Designing a minibinder for the Lactococcus bacteriophage Gp15 protein

Target, Gp15: MFKLNDKLREQISHEGKEYPVDLSFDNVLDVLDVWNDGSFEPEEKLIASCSLLFGEDILRLVPIDDLIVLFEQIKEEIFSEYEPVETYDLLGNPMKKKSVKADFSLSFDAEYIFTSFVQCYGINLQKELGKLHWDEFRMLLRDLPPEAKLNKVREIRNWKPDKNSTAEEIENMHELQEIYALPEEEGGSE

Starting minibinder: MVTFEEMYLFAEELFKDKGLSKEETVKEMKERFGESLSDEEIKEFLRKFFVAFLIKERRKEKRKR

Co-folded model of the target and the binder:
Amino acid sequence: MFKLNDKLREQISHEGKEYPVDLSFDNVLDVLDVWNDGSFEPEEKLIASCSLLFGEDILRLVPIDDLIVLFEQIKEEIFSEYEPVETYDLLGNPMKKKSVKADFSLSFDAEYIFTSFVQCYGINLQKELGKLHWDEFRMLLRDLPPEAKLNKVREIRNWKPDKNSTAEEIENMHELQEIYALPEEEGGSE
Amino acid sequence: MVTFEEMYLFAEELFKDKGLSKEETVKEMKERFGESLSDEEIKEFLRKFFVAFLIKERRKEKRKR
């Protein structure tokens, strides 16, 4: 629950001590990249994520079995509303939630997200590395207006003809859909 | 008594500074700490160390301009 009079998370508590956590948007994107990287085993994804979030202290703080406890404190904040990549139980089994088919990607659509932030907010995300909190980034991304480049691309991807659509309109929209198609597991042709 | 700091500094010396392989680093860590810690305790520490080191190096590469 977001409150204007609450500070955004900069720390977690573990066994009575406070530890800083790096929830800048770009560090969280690095965490998401780890979870999407098939070369990491589940335990390695957890170690890597905690190393990014909590820094070098992770080696000193906890045994591997306790890393799940640390990560659970912030997991919802990291993975909320933008398709969780994968989550794992204590046995390392994936608990991947199959989301509604996403109509944009933080990685594939990064250029459209960047320009949308410039266009709509006057925010240069390159100047915000290490500064803009993940929660701030998510709220601004969610509330991009319909005229934002990202949202125009999403509209093209979701467009479907109706009985009033002309053959010319259908052809033009299919050409745009080919230009803006997301990659699919099977080759991303649309 | 063996501390995490002592293990960390030695692992960093072996792997980063001397450029030993992971297998060579495991061997040297076992020789240095094997009387104080079990093989599994040393391997668990090194599993964390190697992953954390990889991530730290990837981050450095991404942040260069």
């Amino acid at each position: 629950m977001f409150k204007l009079n609450d500070k955004l998370r900069e720390q977690i508590s573990h066994e009575g001590k406070e530890y800083p956590v790096d929830l800048s948007f770009d560090n969280v994107l690095d965490v998401l990249d780890v979870w999407n990287d098939g070369s990491f085993e589940p335990e390695e994804k957890l170690i890597a994520s905690c190393s990014l979030l909590f820094g070098e202290d992770i080696l000193r703080l906890v045994p591997i079995d306790d890393l799940i406890v640390l990560f659970e404190q912030i997991k919802e904040e990291i993975f909320s509303e933008y398709e969780p990549v994968e989550t794992y139980d204590l046995l390392g089994n994936p608990m991947k939630k199959k989301s509604v088919k996403a109509d944009f990607s933080l990685s594939f659509d990064a250029e459209y997200i960047f320009t949308s932030f410039v266009q709509c907010y006057g925010i240069n995300l390159q100047k915000e590395l290490g500064k803009l909190h993940w929660d701030e980034f998510r709220m601004l991304l969610r509330d991009l207006p319909p005229e934002a480049k990202l949202n125009k691309v999403r509209e093209i991807r979701n467009w479907k003809p109706d009985k009033n659509s002309t053959a010319e309109e259908i052809e033009n929209m299919h050409e745009l859909q080919e230009i803006y198609a997301l990659p699919e597991e099977e080759g991303g042709s649309e | 008594m063996v501390t995490f700091e002592e293990m960390y500094l030695f692992a960093e010396e072996l792997f980063k500074d001397k450029g030993l392989s992971k297998e060579e680093t495991v061997k040297e860590m076992k020789e240095r700490f094997g009387e104080s810690l079990s093989d599994e305790e040393i391997k668990e520490f090194l599993r964390k160390f190697f992953v954390a080191f990889l991530i730290k190096e990837r981050r450095k590469e991404k942040r260069k301009r």

Every structure and change in binding described here is a computer prediction, not a measurement.

Round 1. With the starting design as the baseline, what do E44F, F49A and V51E do in the binder's third helix? Result: Predicted binding is far weaker, and the baseline stays. Binder E44 had hydrogen-bonded to the backbone of target I64, F49 had grazed target L59, and V51 had rested on target E44, I47 and A48. The variant has no reliable pose. A carboxylate at 51 plausibly clashes with this partly hydrophobic, partly acidic patch, but the substitutions cannot be separated.

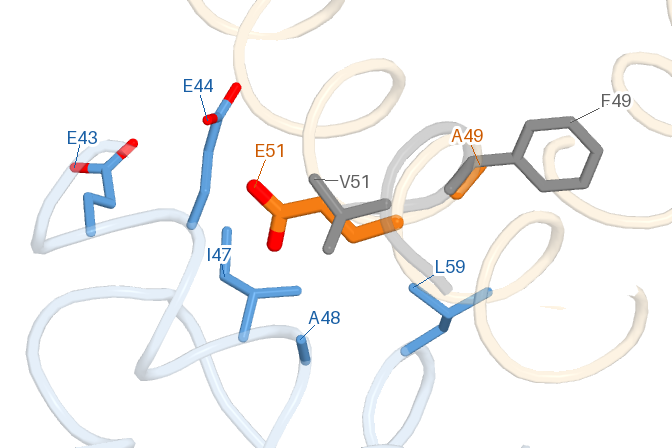
V51E and F49A, overlaid on the earlier pose near target E44, I47, A48 and L59, with old side chains gray, new ones orange and target residues blue. Throughout, dashed lines are the polar contacts of just the one model drawn; some don't hold up in repeat predictions, and the text doesn't count them.

Round 2. How does the binder fare with R47Y, K48R and R63Y? Result: It ranks worse, so the baseline is unchanged. Binder Y47 trades a salt bridge with target E43 for packing against E43, E44 and I47. Binder R48 keeps lysine's hydrogen bond to the target V62 backbone but loses its packing on L59 and I64, while Y63 only brushes target D26 and D30. Binder E44 also loses its backbone hydrogen bond, so a looser fit around target I64 may be responsible.

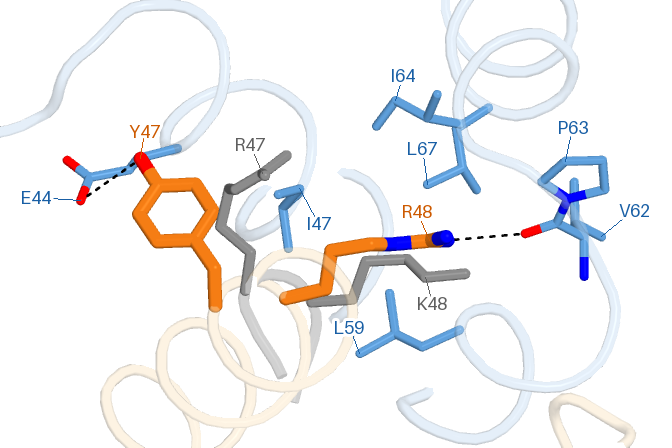
K48R and R47Y beside target E44, I47, L59, V62 and I64.

Round 3. What follows from R59W and R65T, near the binder's C-terminus? Result: Predicted affinity decreases sharply, and neither is kept. Binder R59 had lain against target L52, whereas R65 had no lasting contact. No dependable pose emerges. The bulky tryptophan is the likelier cause, though it is not tested alone.

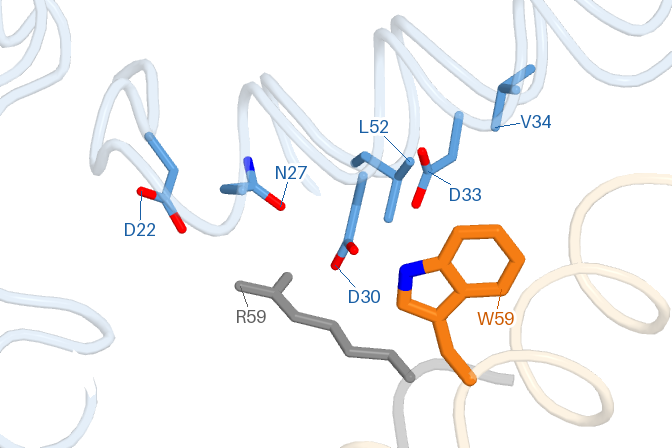
R59W near target N27, D30, V34 and L52.

Round 4. What happens with F4I in the binder's first helix and I55R in its third? Result: The pair is predicted to be very harmful and is dropped. Binder F4 had covered target L59 and R60, and I55 had sat on target A48 and L52. The variant cannot be placed with confidence. Burying a charge against those two nonpolar residues would be costly, which makes I55R the main suspect.

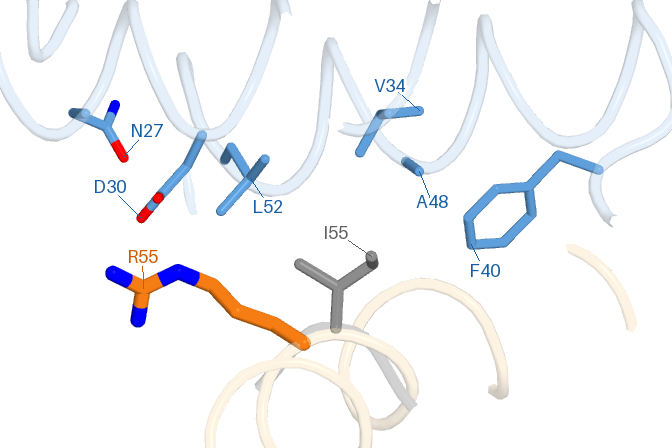
I55R, overlaid on the earlier pose near target V34, F40, A48 and L52.

Round 5. What does R47Y do by itself? Result: It is predicted to be harmless, without improving on the baseline, which stays. The binder's tyrosine replaces the salt bridge to target E43 with a hydrogen bond and lies against E43, E44, I47 and I64. The charge pair therefore seems dispensable, and the loss in round 2 probably involves K48R or R63Y.

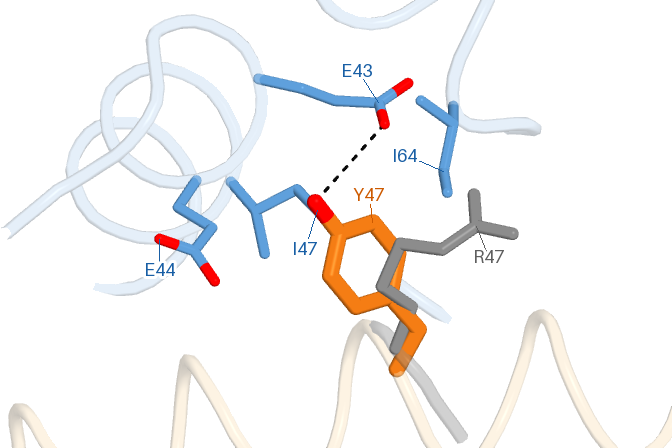
R47Y among target E43, E44, I47 and I64.

Round 6. How do F4M and F49M affect the binder? Result: Predicted affinity is about the same, and the baseline stands. Binder M4 keeps contact with target R60 but leaves L59, which binder M49 now meets more fully than phenylalanine did. Binder Y8 also reaches target R60. These flexible nonpolar replacements appear to redistribute packing with no net gain.

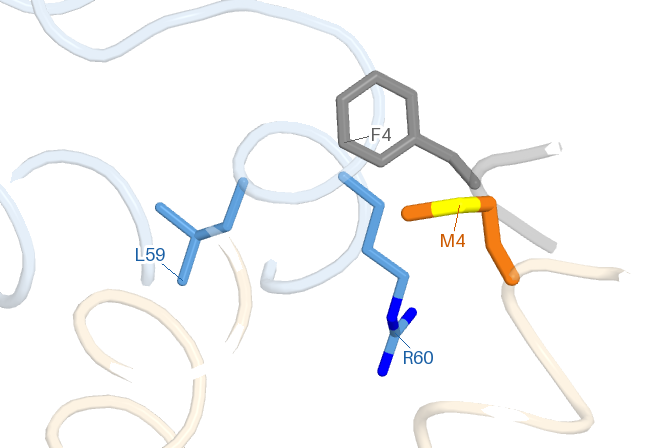
F4M next to target L59 and R60.

Round 7. What is the effect of K48G with F49A? Result: This variant is predicted to bind more weakly and is set aside. Binder K48 had stretched across target I47, L59 and I64 to hydrogen-bond with the V62 backbone. Glycine only grazes I47 and L59, and binder A49 makes no steady contact. Binder E44 loses its hydrogen bond to target I64 and sits near the like-charged target E43. Lost lysine contacts are a plausible cause, and glycine may also loosen the helix.

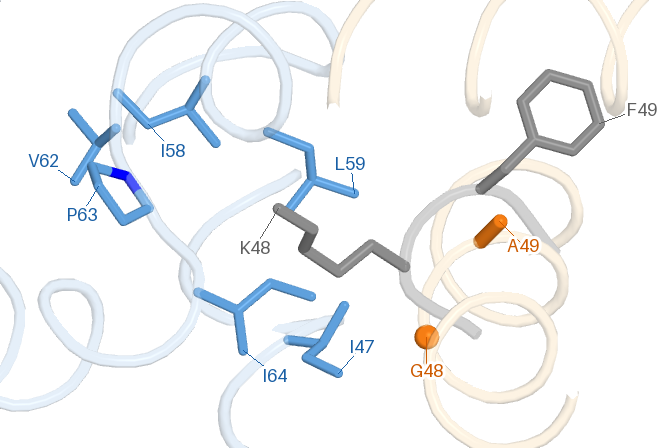
K48G and F49A facing target I47, L59, V62 and I64.

Round 8. What does R47L do alone? Result: Predicted affinity increases, and this design becomes the baseline. Binder L47 gives up arginine's salt bridge with target E43 and its contact with I64, and instead nestles against E43 and I47. Binder A52 also meets target E56. Tyrosine reached target I47 too, without benefit, so the advantage may lie in leucine's compact, helix-friendly shape.

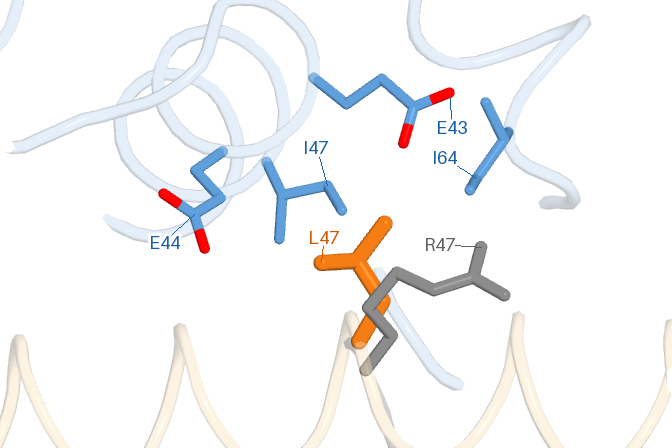
R47L among target E43, E44, I47 and I64.

Round 9. How does the new baseline respond to Y8W, E44T and R58L? Result: The variant ranks far worse, and none is retained. Binder W8 makes fuller contact with target E56, but T44 scarcely reaches target I64. Binder L58 has no steady partner, where arginine had formed a salt bridge with target D37 and leaned on F40. Weakened contacts at opposite ends of the site could explain the drop.

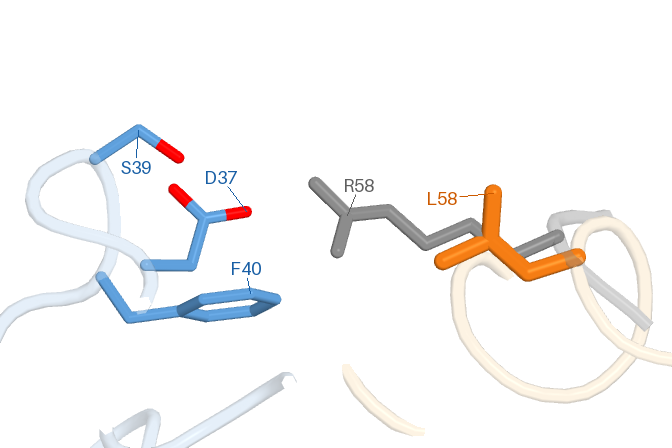
R58L near target D37, S39 and F40.

Round 10. What comes of F4Y, A52E and R58M? Result: Predicted binding is weaker, leaving the baseline in place. Binder Y4 loses touch with target R60, and E52 brings a negative charge close to target E56, whose salt bridge with binder K56 disappears. Binder M58 leaves target D37 and F40 for D30, D33 and V34. New salt bridges form elsewhere, but repulsion at E56 and loss of the D37 pairing may outweigh them.

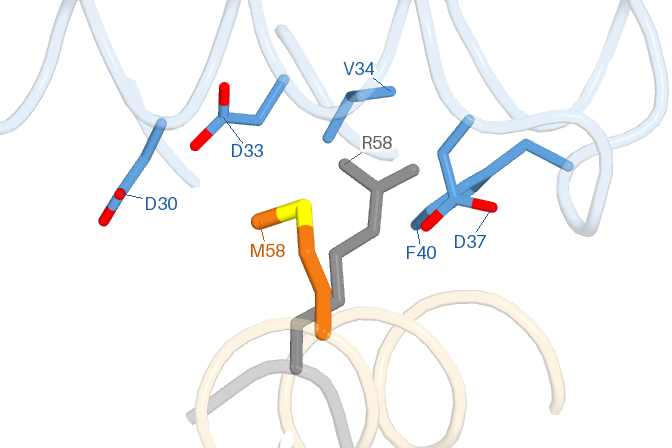
R58M near target D30, D33, V34, D37 and F40, with the old binder overlaid on the new pose.

Round 11. What do F4L and R59L change? Result: The design ranks about level with the baseline, which is kept. Binder L4 only skims target R60, though binder Y8 moves against it. Binder L59 loses arginine's hydrogen bond to target N27 but still rests on L52. Position 59 thus seems not to need a charge, which fits bulk being the problem in round 3.

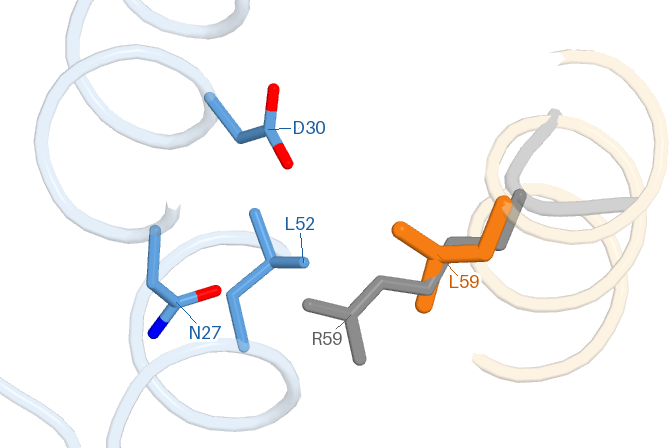
R59L beside target N27, D30 and L52.

Round 12. How does the binder do with L54K and I55M? Result: It is predicted to bind more tightly and takes over as the baseline. Binder K54 keeps leucine's contact with target F40 and adds hydrogen bonds to the side chain and backbone of S39. Binder M55 covers target A48 and L52 as isoleucine did, and extends to F40. Binder K22 gains a salt bridge with target E44, although contacts with target E56 fade. The longer side chains seem to suit the S39–F40 loop, but neither can be credited alone.

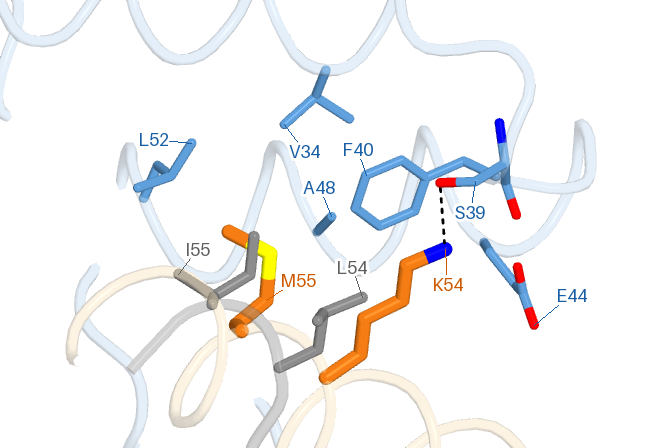
I55M and L54K against target S39, F40, A48 and L52.

Round 13. What if L47K, K54L and M55V are combined? Result: Predicted affinity decreases steeply, so the baseline holds. Binder K47 barely reaches target E43 and I47, L54 cannot hydrogen-bond to target S39, and the short V55 misses target F40. The salt bridge from binder K22 to target E44 goes too. All of these substitutions erode contacts gained earlier, and the damage may be shared.

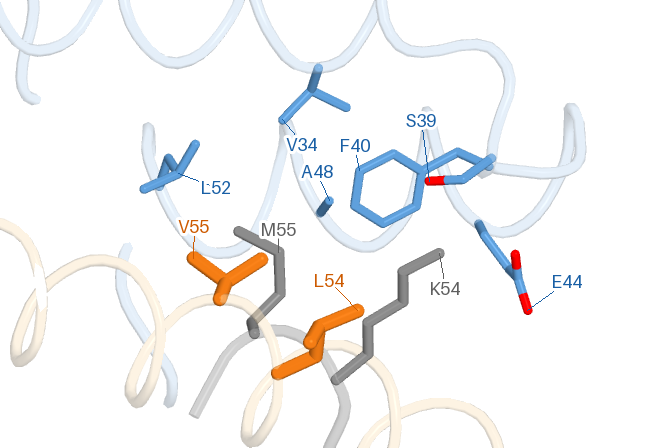
M55V and K54L near target S39, F40, A48 and L52.

Round 14. What is the outcome of K48N with K54R? Result: The pair is predicted to be harmful and is not carried forward. Binder R54 preserves the contacts with target S39 and F40 and adds a salt bridge to D37. The shorter N48 still holds target L59 but loses the V62 backbone hydrogen bond and the packing on I64. Position 48 is the likelier culprit, consistent with rounds 2 and 7.

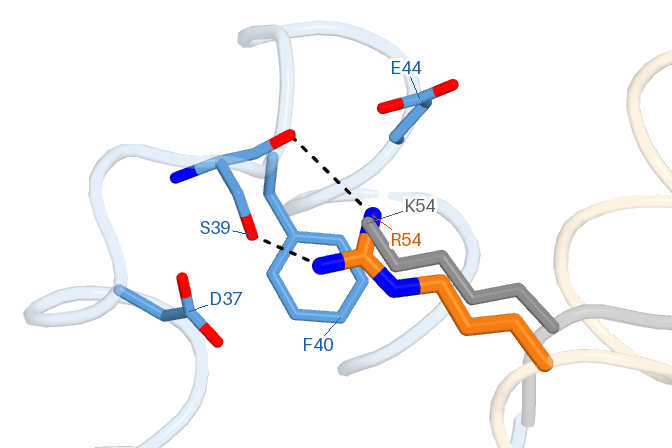
K54R beside target D37, S39 and F40.

Round 15. How do F4Y, K56R and E57Q work together? Result: Predicted binding is stronger, making this the baseline. Binder R56 forms a salt bridge with target E56, which lysine had only grazed, and binder A52 returns to that residue. Binder Y4 lies on target R60 as phenylalanine did, while position 57 has no steady contact before or after. The salt bridge is the most visible explanation, although removing a negative charge near an acidic target could also help.

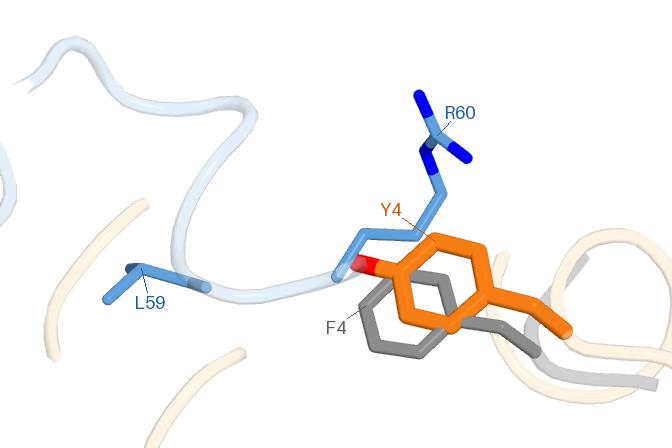
F4Y next to target L59 and R60.

Round 16. What does K22R do in the binder's second helix? Result: Predicted affinity is essentially unchanged, and K22 stays. Arginine makes the same salt bridge with target E44 as lysine, suggesting that either positive side chain serves.

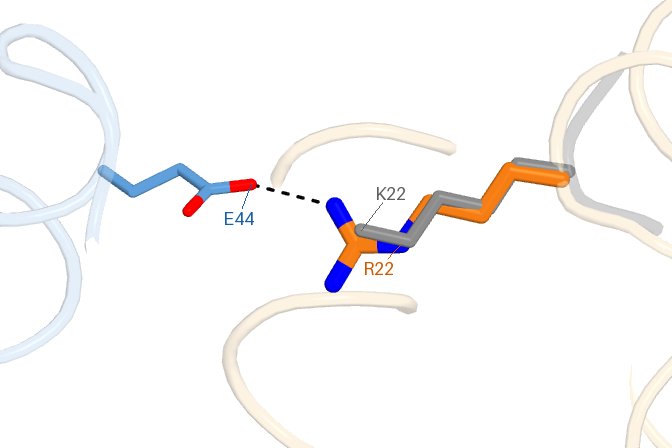
K22R facing target E44.

Round 17. What happens with V51I and M55K? Result: The variant is predicted to bind far more weakly, and the baseline remains. Binder V51 had fitted against target E44, I47 and A48, and M55 against V34, F40, A48 and L52. No trustworthy pose is found. As in round 4, a charge at 55 would face a hydrophobic patch, though crowding by I51 cannot be excluded.

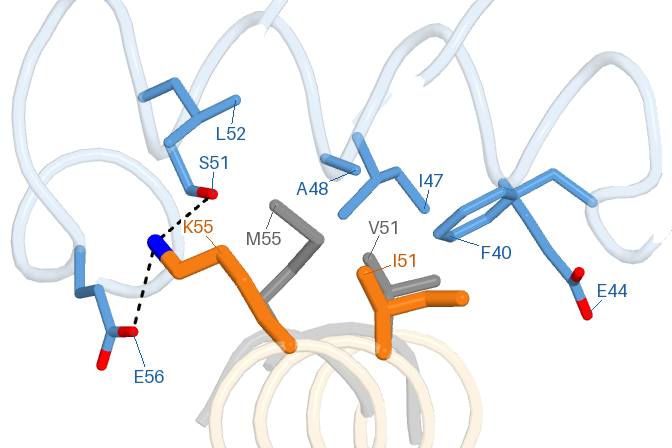
M55K and V51I near target F40, E44, I47, A48 and L52.

The best design comes from round 15. It carries F4Y, R47L, L54K, I55M, K56R and E57Q, has a confidently predicted interface, and ranks far better than the start.

Final minibinder: MVTYEEMYLFAEELFKDKGLSKEETVKEMKERFGESLSDEEIKEFLLKFFVAFKMRQRRKEKRKR

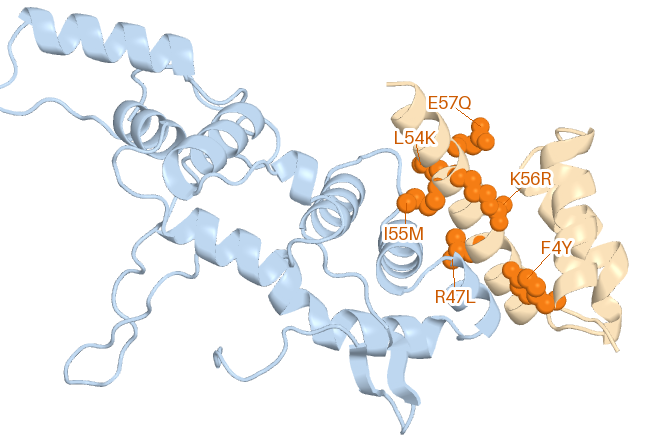
The final complex, with the target pale blue, the binder pale orange and side chains that differ from the start as orange spheres.

The predictions favor a helix with a nonpolar center laid across target F40, I47, A48 and L52. Binder L47, V51 and M55 supply that center, with leucine at 47 the only gain traced to a single substitution. Binder K48 appears to need both its length and its tip, crossing target L59 and I64 to reach backbone oxygens, while binder E44 holds the target I64 backbone.

Around this center, the predictions favor positive side chains: binder K54 at target S39 and F40, R56 at target E56, R58 at D37, K62 at D30, and lysine or arginine at 22 facing target E44. Binder position 4 accepts several nonpolar or aromatic residues, and 59 accepts leucine.

The changes to avoid, all inferred from combined substitutions, are a charge at binder 51 or 55, an acid at 52, lysine at 47, tryptophan at 59, and replacement of E44, K48 or R58.